# Reviewing a minibinder against a Chishuiella LuxR-family regulatory protein

Target sequence: MEVELSPKEIQVARLLAKGLSHQEVADKIHRSKRTVESHVRSIYDKTSIKRRLGALTLWFIQSPYNIAV

Starting minibinder: HVDVKIQVNKTPELATAVVVIRDDKGNRVVIYIEYKVATGKFAARAVNIPGAPIERAKTGREMVRVLISIARNSAGVRFSRRDAERIVRALEQ

Computed backbone of the complex, before any changes:
Amino acid sequence: MEVELSPKEIQVARLLAKGLSHQEVADKIHRSKRTVESHVRSIYDKTSIKRRLGALTLWFIQSPYNIAV
Amino acid sequence: HVDVKIQVNKTPELATAVVVIRDDKGNRVVIYIEYKVATGKFAARAVNIPGAPIERAKTGREMVRVLISIARNSAGVRFSRRDAERIVRALEQ
Repeated sequence: MEVELSPKEIQVARLLAKGLSHQEVADKIHRSKRTVESHVRSIYDKTSIKRRLGALTLWFIQSPYNIAV
Repeated sequence: HVDVKIQVNKTPELATAVVVIRDDKGNRVVIYIEYKVATGKFAARAVNIPGAPIERAKTGREMVRVLISIARNSAGVRFSRRDAERIVRALEQ
């Protein structure tokens, strides 16, 4: 099953995979924590990963969106 | 006919795009593109196609050809040069 993340969701997922808290992500992208949490919810809904420590990081590292330009 | 949806996100260090291309036969490809501002280099991949390789380019002109090739080779979808050029320009500014 394909996972279609928006560019903003990819940015949020990458920062979370680096270990940033939701507040730290919000500060980095200049958005409210509520907005970040909406993106996080969308990411988990689209990826169907379990909400467990390290699961998002592992998913992102192995995802097709982890490309190094 | 081909339907193209483009979303771009830009930071000082990295410009990214997600491009969804769908034809009237039900064929579909989702291309994720990165552009690194400091080096001028691009990378792209058909993220909805299992095993799709990362394709790289050193210029915008090269990336236009790469995007057209990804769409054709990954999903048999025709992607116009005009639309590919628009995307590359949006990433470069």

The target is a LuxR-family regulatory protein from Chishuiella, possibly a single domain of it. The site combines a helix bearing Pro7, Lys8, Ile10, Gln11 and Arg14, the N-terminal loop around Glu4, and the C-terminal tail from Ser63 to Val69. The 93-residue binder faces it with a β-sheet and adjoining loops.

All structures and effects described here are computed, and none has been confirmed by experiment. Substitutions are always in the binder, and each variant is built on the best design so far.

## Helix 1 and the residues facing the target's tail

The R65K variant should bind the target about as well as the starting design. Neither arginine nor lysine makes a steady target contact from this position in helix 1, and the positive charge is conserved. Arg65 stays.

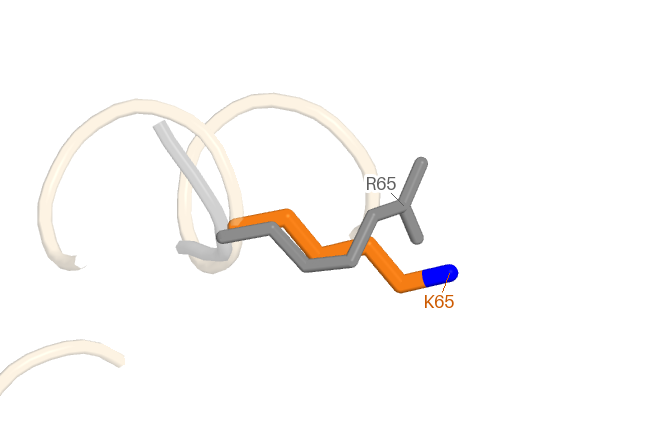
R65K, with no target residue near enough to draw; close-ups show old side chains in gray, new ones in orange and target residues in blue. These views use one predicted model apiece and draw its polar contacts as dashes; the text follows the consensus of the predictions, so the two can differ.

As I read the prediction, A17G with A43M is a large loss for binding, and the complex no longer has a reliable pose. Binder Ala17 in strand 2 only grazes target Pro7, while Ala43 in strand 4 lies against target Ile67 and Val69. Methionine may be too long for that space, and glycine may loosen the strand. Neither is kept.

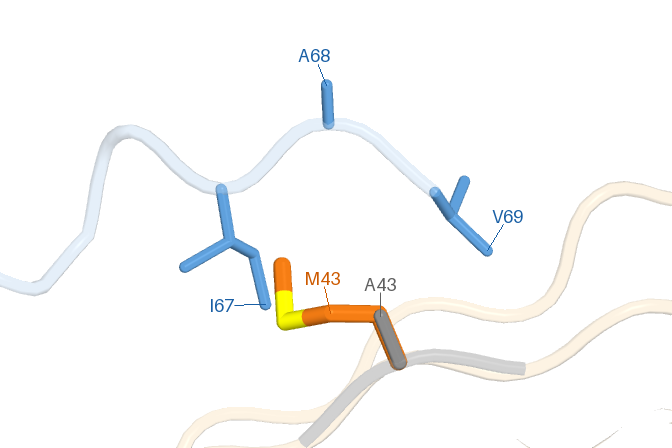
A43M, overlaid on the earlier design's pose, with target Ile67, Ala68 and Val69.

Versus the best design so far, I54E is predicted to be a much weaker binder. Ile54 reaches from a binder loop to target Ile67, and with glutamate there the model cannot place the binder with confidence. The likely reason is that a hydrophobic contact gives way to a charge that is costly to shield from water. Ile54 stays.

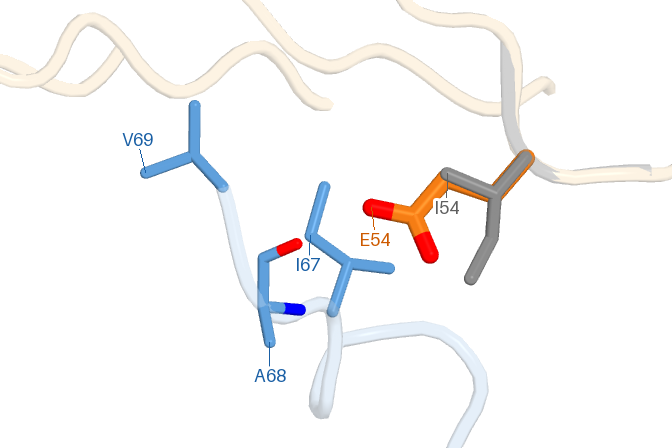
I54E, overlaid on the earlier design's pose, with target Ile67, Ala68 and Val69.

## Around target Pro7, Tyr65 and Glu4

N9R and V47L, placed together in the best design so far, shift predicted binding sharply for the worse and leave the pose uncertain. Binder Asn9 in strand 1 rests on target Pro7 and hydrogen-bonds to Lys8 and Gln11, while loop residue Val47 covers target Pro64 and Tyr65. Arginine would bring a long, positive side chain near that lysine, and leucine may fit the tail poorly. Both are dropped.

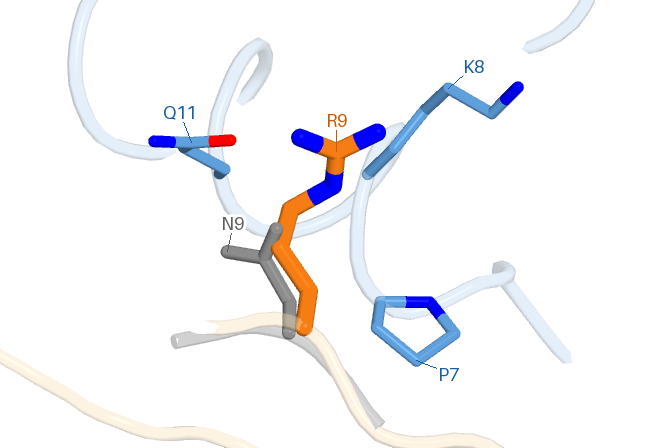
N9R with target Pro7, Lys8 and Gln11.

With V20E, Y32F and K36F, affinity is estimated to be far lower than that of the best design so far, and no dependable complex emerges. Binder Tyr32 in strand 3 sits against target Ile10, Tyr65 and Ile67 and hydrogen-bonds to Arg14, which phenylalanine's bare ring cannot do. Binder Lys36 touches target Val69, and Val20 has no steady contact. The missing hydroxyl is a plausible cause, but the other substitutions could matter as much. None is kept.

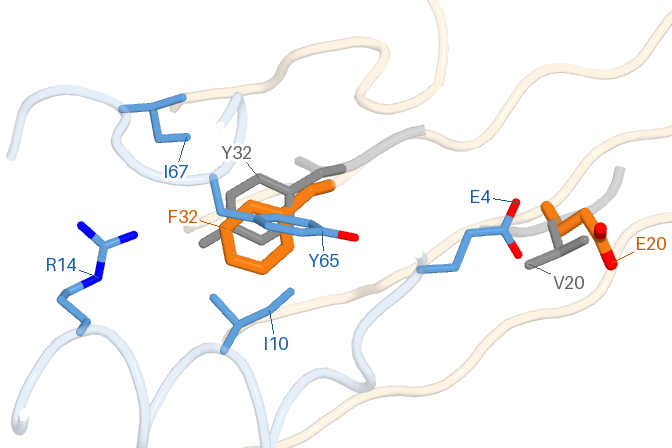
Y32F and V20E with target Glu4, Ile10, Arg14, Tyr65 and Ile67.

The variant with R28Y and V47A should bind far less tightly than the best design so far, as modelled, and its placement is unresolved. Tyrosine cannot reproduce the salt bridge from binder Arg28 in strand 3 to target Glu4, and alanine offers less surface to target Pro64 and Tyr65. Either loss could be responsible, and the pair is dropped.

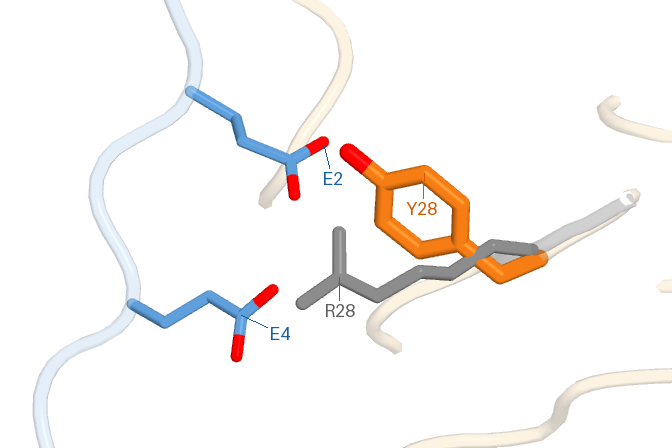
R28Y, overlaid on the earlier design's pose, with target Glu2 and Glu4.

## Positions without target contacts

I read R81K as a predicted gain for binding. The position lies in binder helix 2 and has no steady target contact with either side chain, so the interface does not explain the result. Lys81 is carried forward.

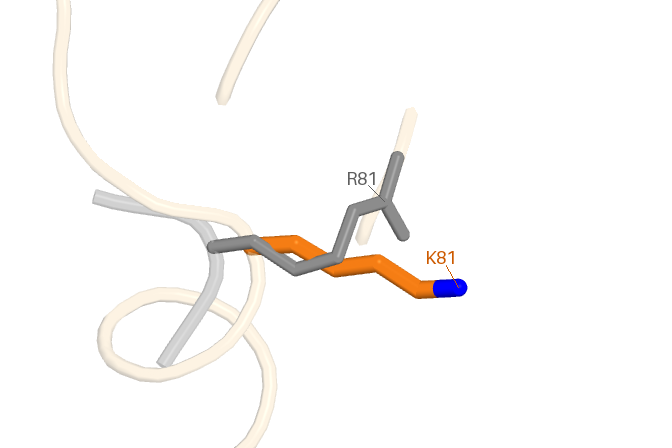
R81K, with no target residue near enough to draw.

Versus the best design so far, the variant with A15S, G60A and I68A is predicted to be the stronger binder. Position 15 in strand 2 and positions 60 and 68 in helix 1 have no steady target contact before or after. Alanine generally suits a helix better than glycine, so an effect on the binder's fold is conceivable, but no single substitution can be credited. All three are carried forward.

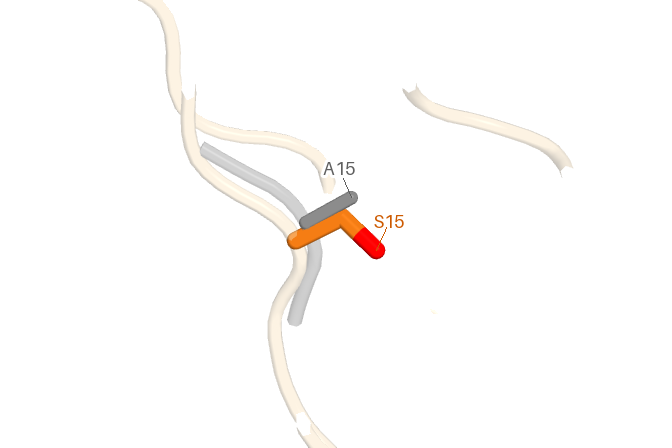
A15S, with no target residue near enough to draw.

## The middle of the sheet and its neighboring loops

Y32W and P50L, added to the best design so far, shift computed binding very unfavorably. Tryptophan keeps the contacts with target Ile10, Tyr65 and Ile67 and reaches Pro7, but hydrogen-bonds to the Tyr65 backbone in place of Arg14. The binder's loop position 50 loses its light touch on target Glu2, which gains a salt bridge with binder Arg28. The new contacts may not make up for the lost bond to Arg14, though removing proline could also alter the loop. Neither substitution is kept.

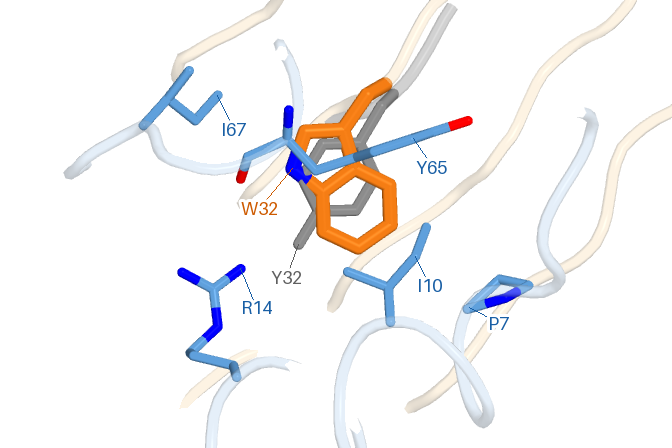
Y32W with target Pro7, Ile10, Arg14, Tyr65 and Ile67.

With A17L, F42Y and I54V, estimated affinity falls far below that of the best design so far, and the model settles on no clear pose. Binder Ala17 and Phe42 only brush target Pro7 and Val69, respectively, so larger residues there may act mainly on the fold. Valine at 54 stays hydrophobic but has less reach toward target Ile67. All three are dropped.

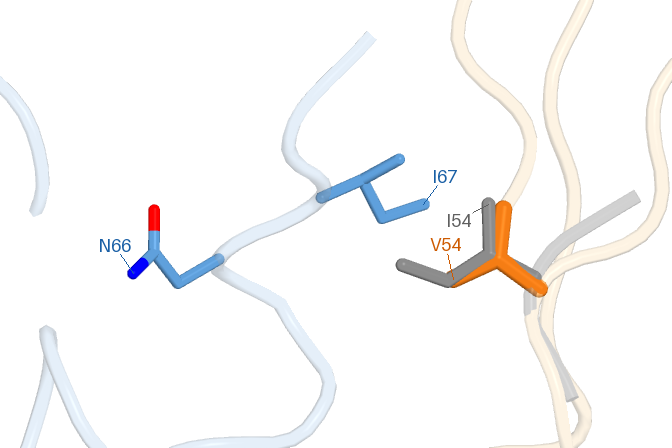
I54V with target Asn66 and Ile67.

The variant with Q7N, T16V and A17L should, by prediction, bind much less tightly than the best design so far. Binder Asn7 still meets target Pro7, Val16 now lies against Pro7 and Gln11, and Leu17 has no steady contact. Binder Leu14 gains contacts with target Gln11 and Arg14, and binder Lys36 bonds to the target's Val69 backbone. However, binder Asn9 loses its hydrogen bond to target Lys8, and binder Glu34 no longer rests on target Ile67. This suggests a rearranged, poorer fit, and none of the three is kept.

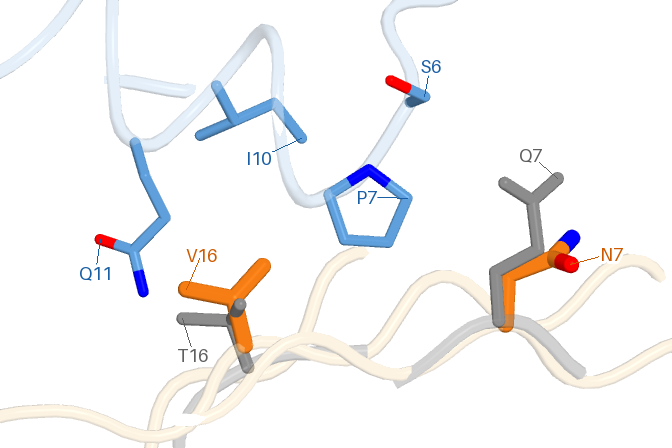
T16V and Q7N with target Ser6, Pro7, Ile10 and Gln11.

To my eye, the prediction makes I21M a loss for binding. Neither residue contacts the target steadily from this strand 2 position. Isoleucine's β-branching may support the sheet better, but the contacts offer no explanation. Ile21 stays.

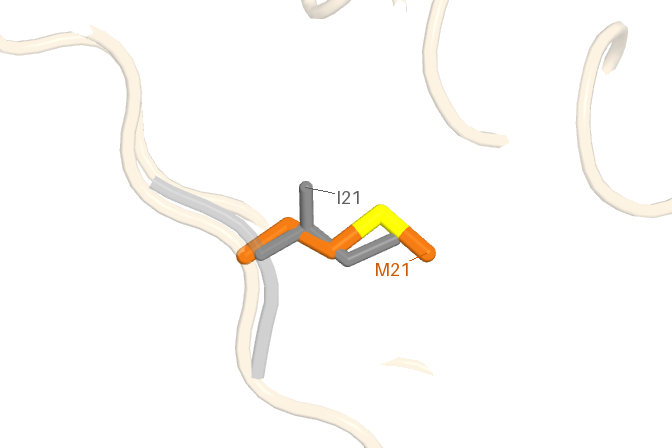
I21M, with no target residue near enough to draw.

## Strands 2 to 4 and the charged contacts

Versus the best design so far, Y32E with E34D is expected to be a far weaker binder, with no convincing pose. Glutamate replaces the binder's aromatic ring with a charge amid target Ile10, Tyr65 and Ile67. Binder Glu34 in strand 3 forms a salt bridge with target Arg14 and touches Ile67 and Val69, which the shorter aspartate may struggle to reach. Extra negative charge near Arg14 appears not to compensate, and both are dropped.

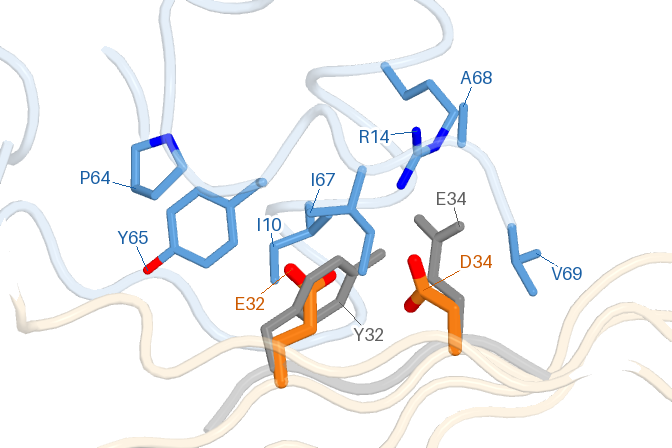
Y32E and E34D, overlaid on the earlier design's pose, with target residues including Ile10, Arg14, Tyr65 and Ile67.

F42E, R45L and V47I, introduced together, move modelled binding strongly in the unfavorable direction and leave the binder's position in doubt. Binder Arg45 in strand 4 lies along target Pro64 and hydrogen-bonds to its backbone, a bond that leucine's side chain cannot make. Isoleucine adds bulk beside target Pro64 and Tyr65, and glutamate replaces a ring that may support the binder's fold. The effects cannot be separated, and none is kept.

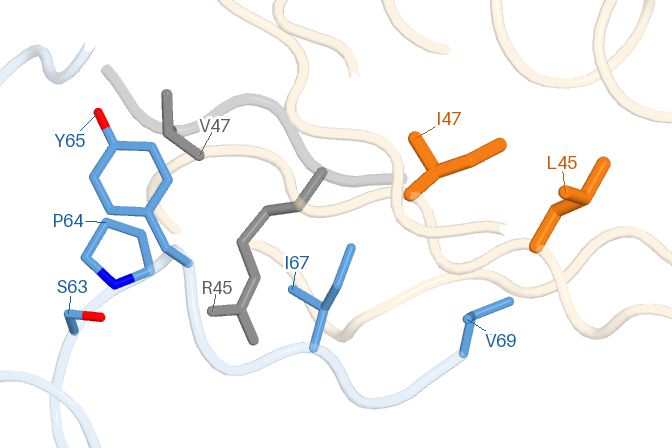
R45L and V47I, overlaid on the earlier design's pose, with target Ser63, Pro64, Tyr65, Ile67 and Val69.

With V18I and K36V, affinity is estimated to be much lower than that of the best design so far. Binder Ile18 in strand 2 keeps valine's contact with target Pro7 and adds Ile10, while Val36 touches target Val69 as lysine does. The contacts do not account for the loss, although crowding at 18 or the missing charge at 36 could contribute. Both are dropped.

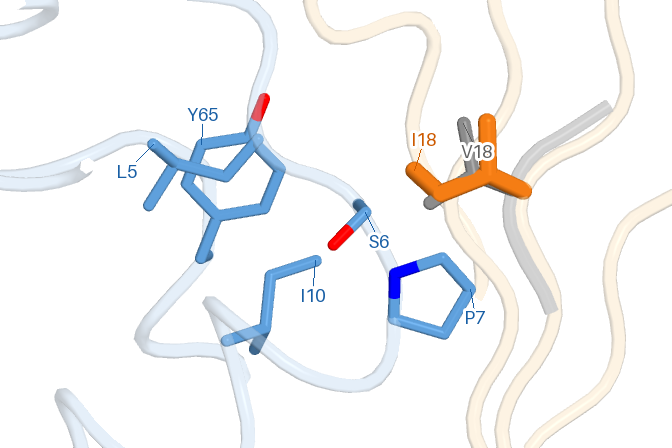
V18I with target Leu5, Ser6, Pro7, Ile10 and Tyr65.

The R28I variant should bind far less tightly than the best design so far, according to the model. Binder Arg28 forms a salt bridge with target Glu4, whereas isoleucine makes no steady contact. As a lone substitution, this is good evidence that a long, positive side chain suits the target's acidic N-terminal loop. Arg28 stays.

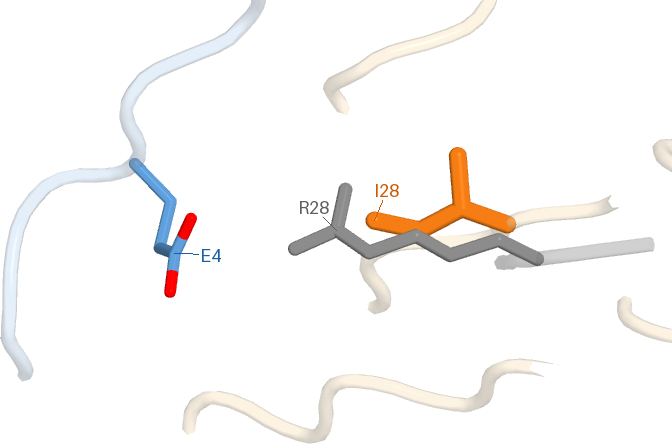
R28I with target Glu4.

## The tail backbone and the target helix

I take V20T with E34Q to be a predicted gain for binding. Binder Gln34 gives up the salt bridge with target Arg14, keeps its packing against Ile67 and Val69, and hydrogen-bonds to the backbone of both. An amide can donate as well as accept hydrogen bonds, which may suit the exposed tail. Binder Thr20, like valine, has no steady contact but could contribute indirectly. Both are carried forward.

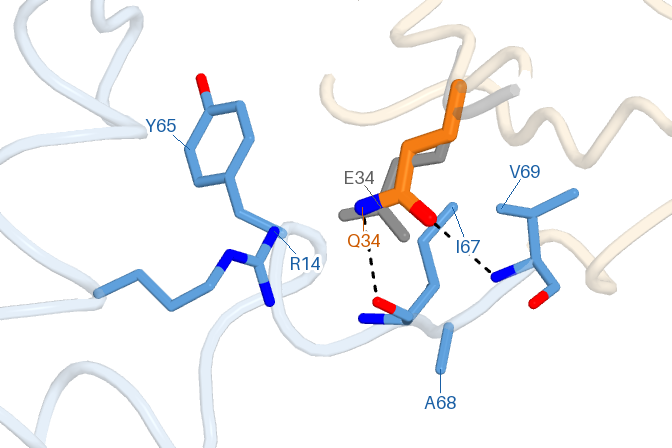
E34Q with target Arg14, Tyr65, Ile67, Ala68 and Val69.

Versus the best design so far, V8F with Q34E is predicted to be the weaker binder. Binder position 8 only skims target Pro7 with either residue. Glu34 regains the salt bridge with target Arg14 and keeps its packing and the Val69 backbone bond, but loses the bond to Ile67. Binder Arg45 gains a contact with target Ile67, and Arg56 bonds to that residue's backbone. The result again fits a preference for glutamine, though Phe8 prevents a clean comparison. Neither is kept.

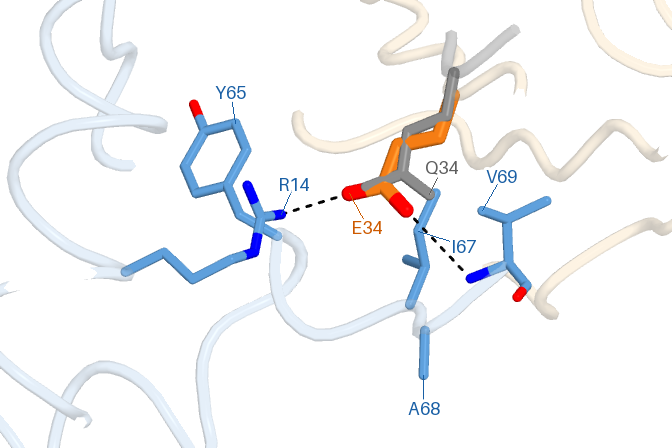
Q34E with target Arg14, Tyr65, Ile67, Ala68 and Val69.

N9Q, V18I and N48K, placed in the best design so far, shift predicted binding markedly for the worse. Binder Gln9 touches target Pro7 and Gln11 but lacks asparagine's hydrogen bond to Gln11 and its contact with Lys8. Binder Ile18 again adds target Ile10. In the binder loop, Lys48 turns glancing contacts into a salt bridge with target Glu4 and a backbone bond to Glu2, while binder Arg45 gains target Ile67. A poorer fit at the target helix may outweigh these additions. All three are dropped.

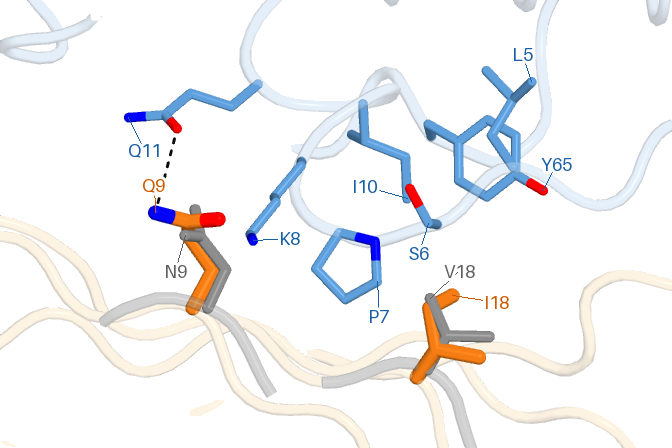
N9Q and V18I with target residues including Pro7, Lys8, Ile10 and Gln11.

## The resulting design

The best design overall carries A15S, V20T, E34Q, G60A, I68A and R81K. It is predicted to bind far better than the start, with a confidently modelled interface. Among the substituted residues, only Gln34 makes steady target contact.

Final sequence: HVDVKIQVNKTPELSTAVVTIRDDKGNRVVIYIQYKVATGKFAARAVNIPGAPIERAKTAREMVRVLASIARNSAGVRFSKRDAERIVRALEQ

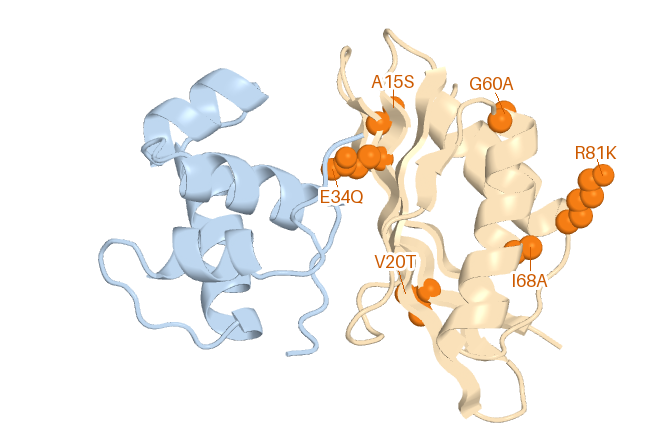
The final complex, with the target in pale blue, the binder in pale orange and side chains that differ from the start as orange spheres.

## What the predictions favor at this site

The clearest preferences, each from a lone substitution, are binder Arg28 opposite target Glu4 and hydrophobic Ile54 against target Ile67. Away from the interface, Ile21 and Lys81 are favored for reasons the contacts do not reveal.

The other preferences rest on combined substitutions and are less certain. Binder position 32 appears to suit tyrosine, with a ring for target Ile10, Tyr65 and Ile67 and a hydroxyl for Arg14. Along the target's tail, the predictions favor binder Gln34 and Arg45 for backbone hydrogen bonds, compact Ala43 and Val47 for packing, and Lys36 beside Val69. Binder Arg56 also bonds to the tail backbone but is never varied. At the target helix, they favor short, polar Asn9 for Gln11, with Gln7 and Val18 resting on Pro7.

The predictions argue against removing the positive charge facing target Glu4 or replacing the hydrophobic cover on Ile67 with acidic side chains. They also discourage added bulk at binder positions 9, 17, 18, 32, 43 and 47, since every variant that enlarges one of them fares much worse, even when it gains new contacts.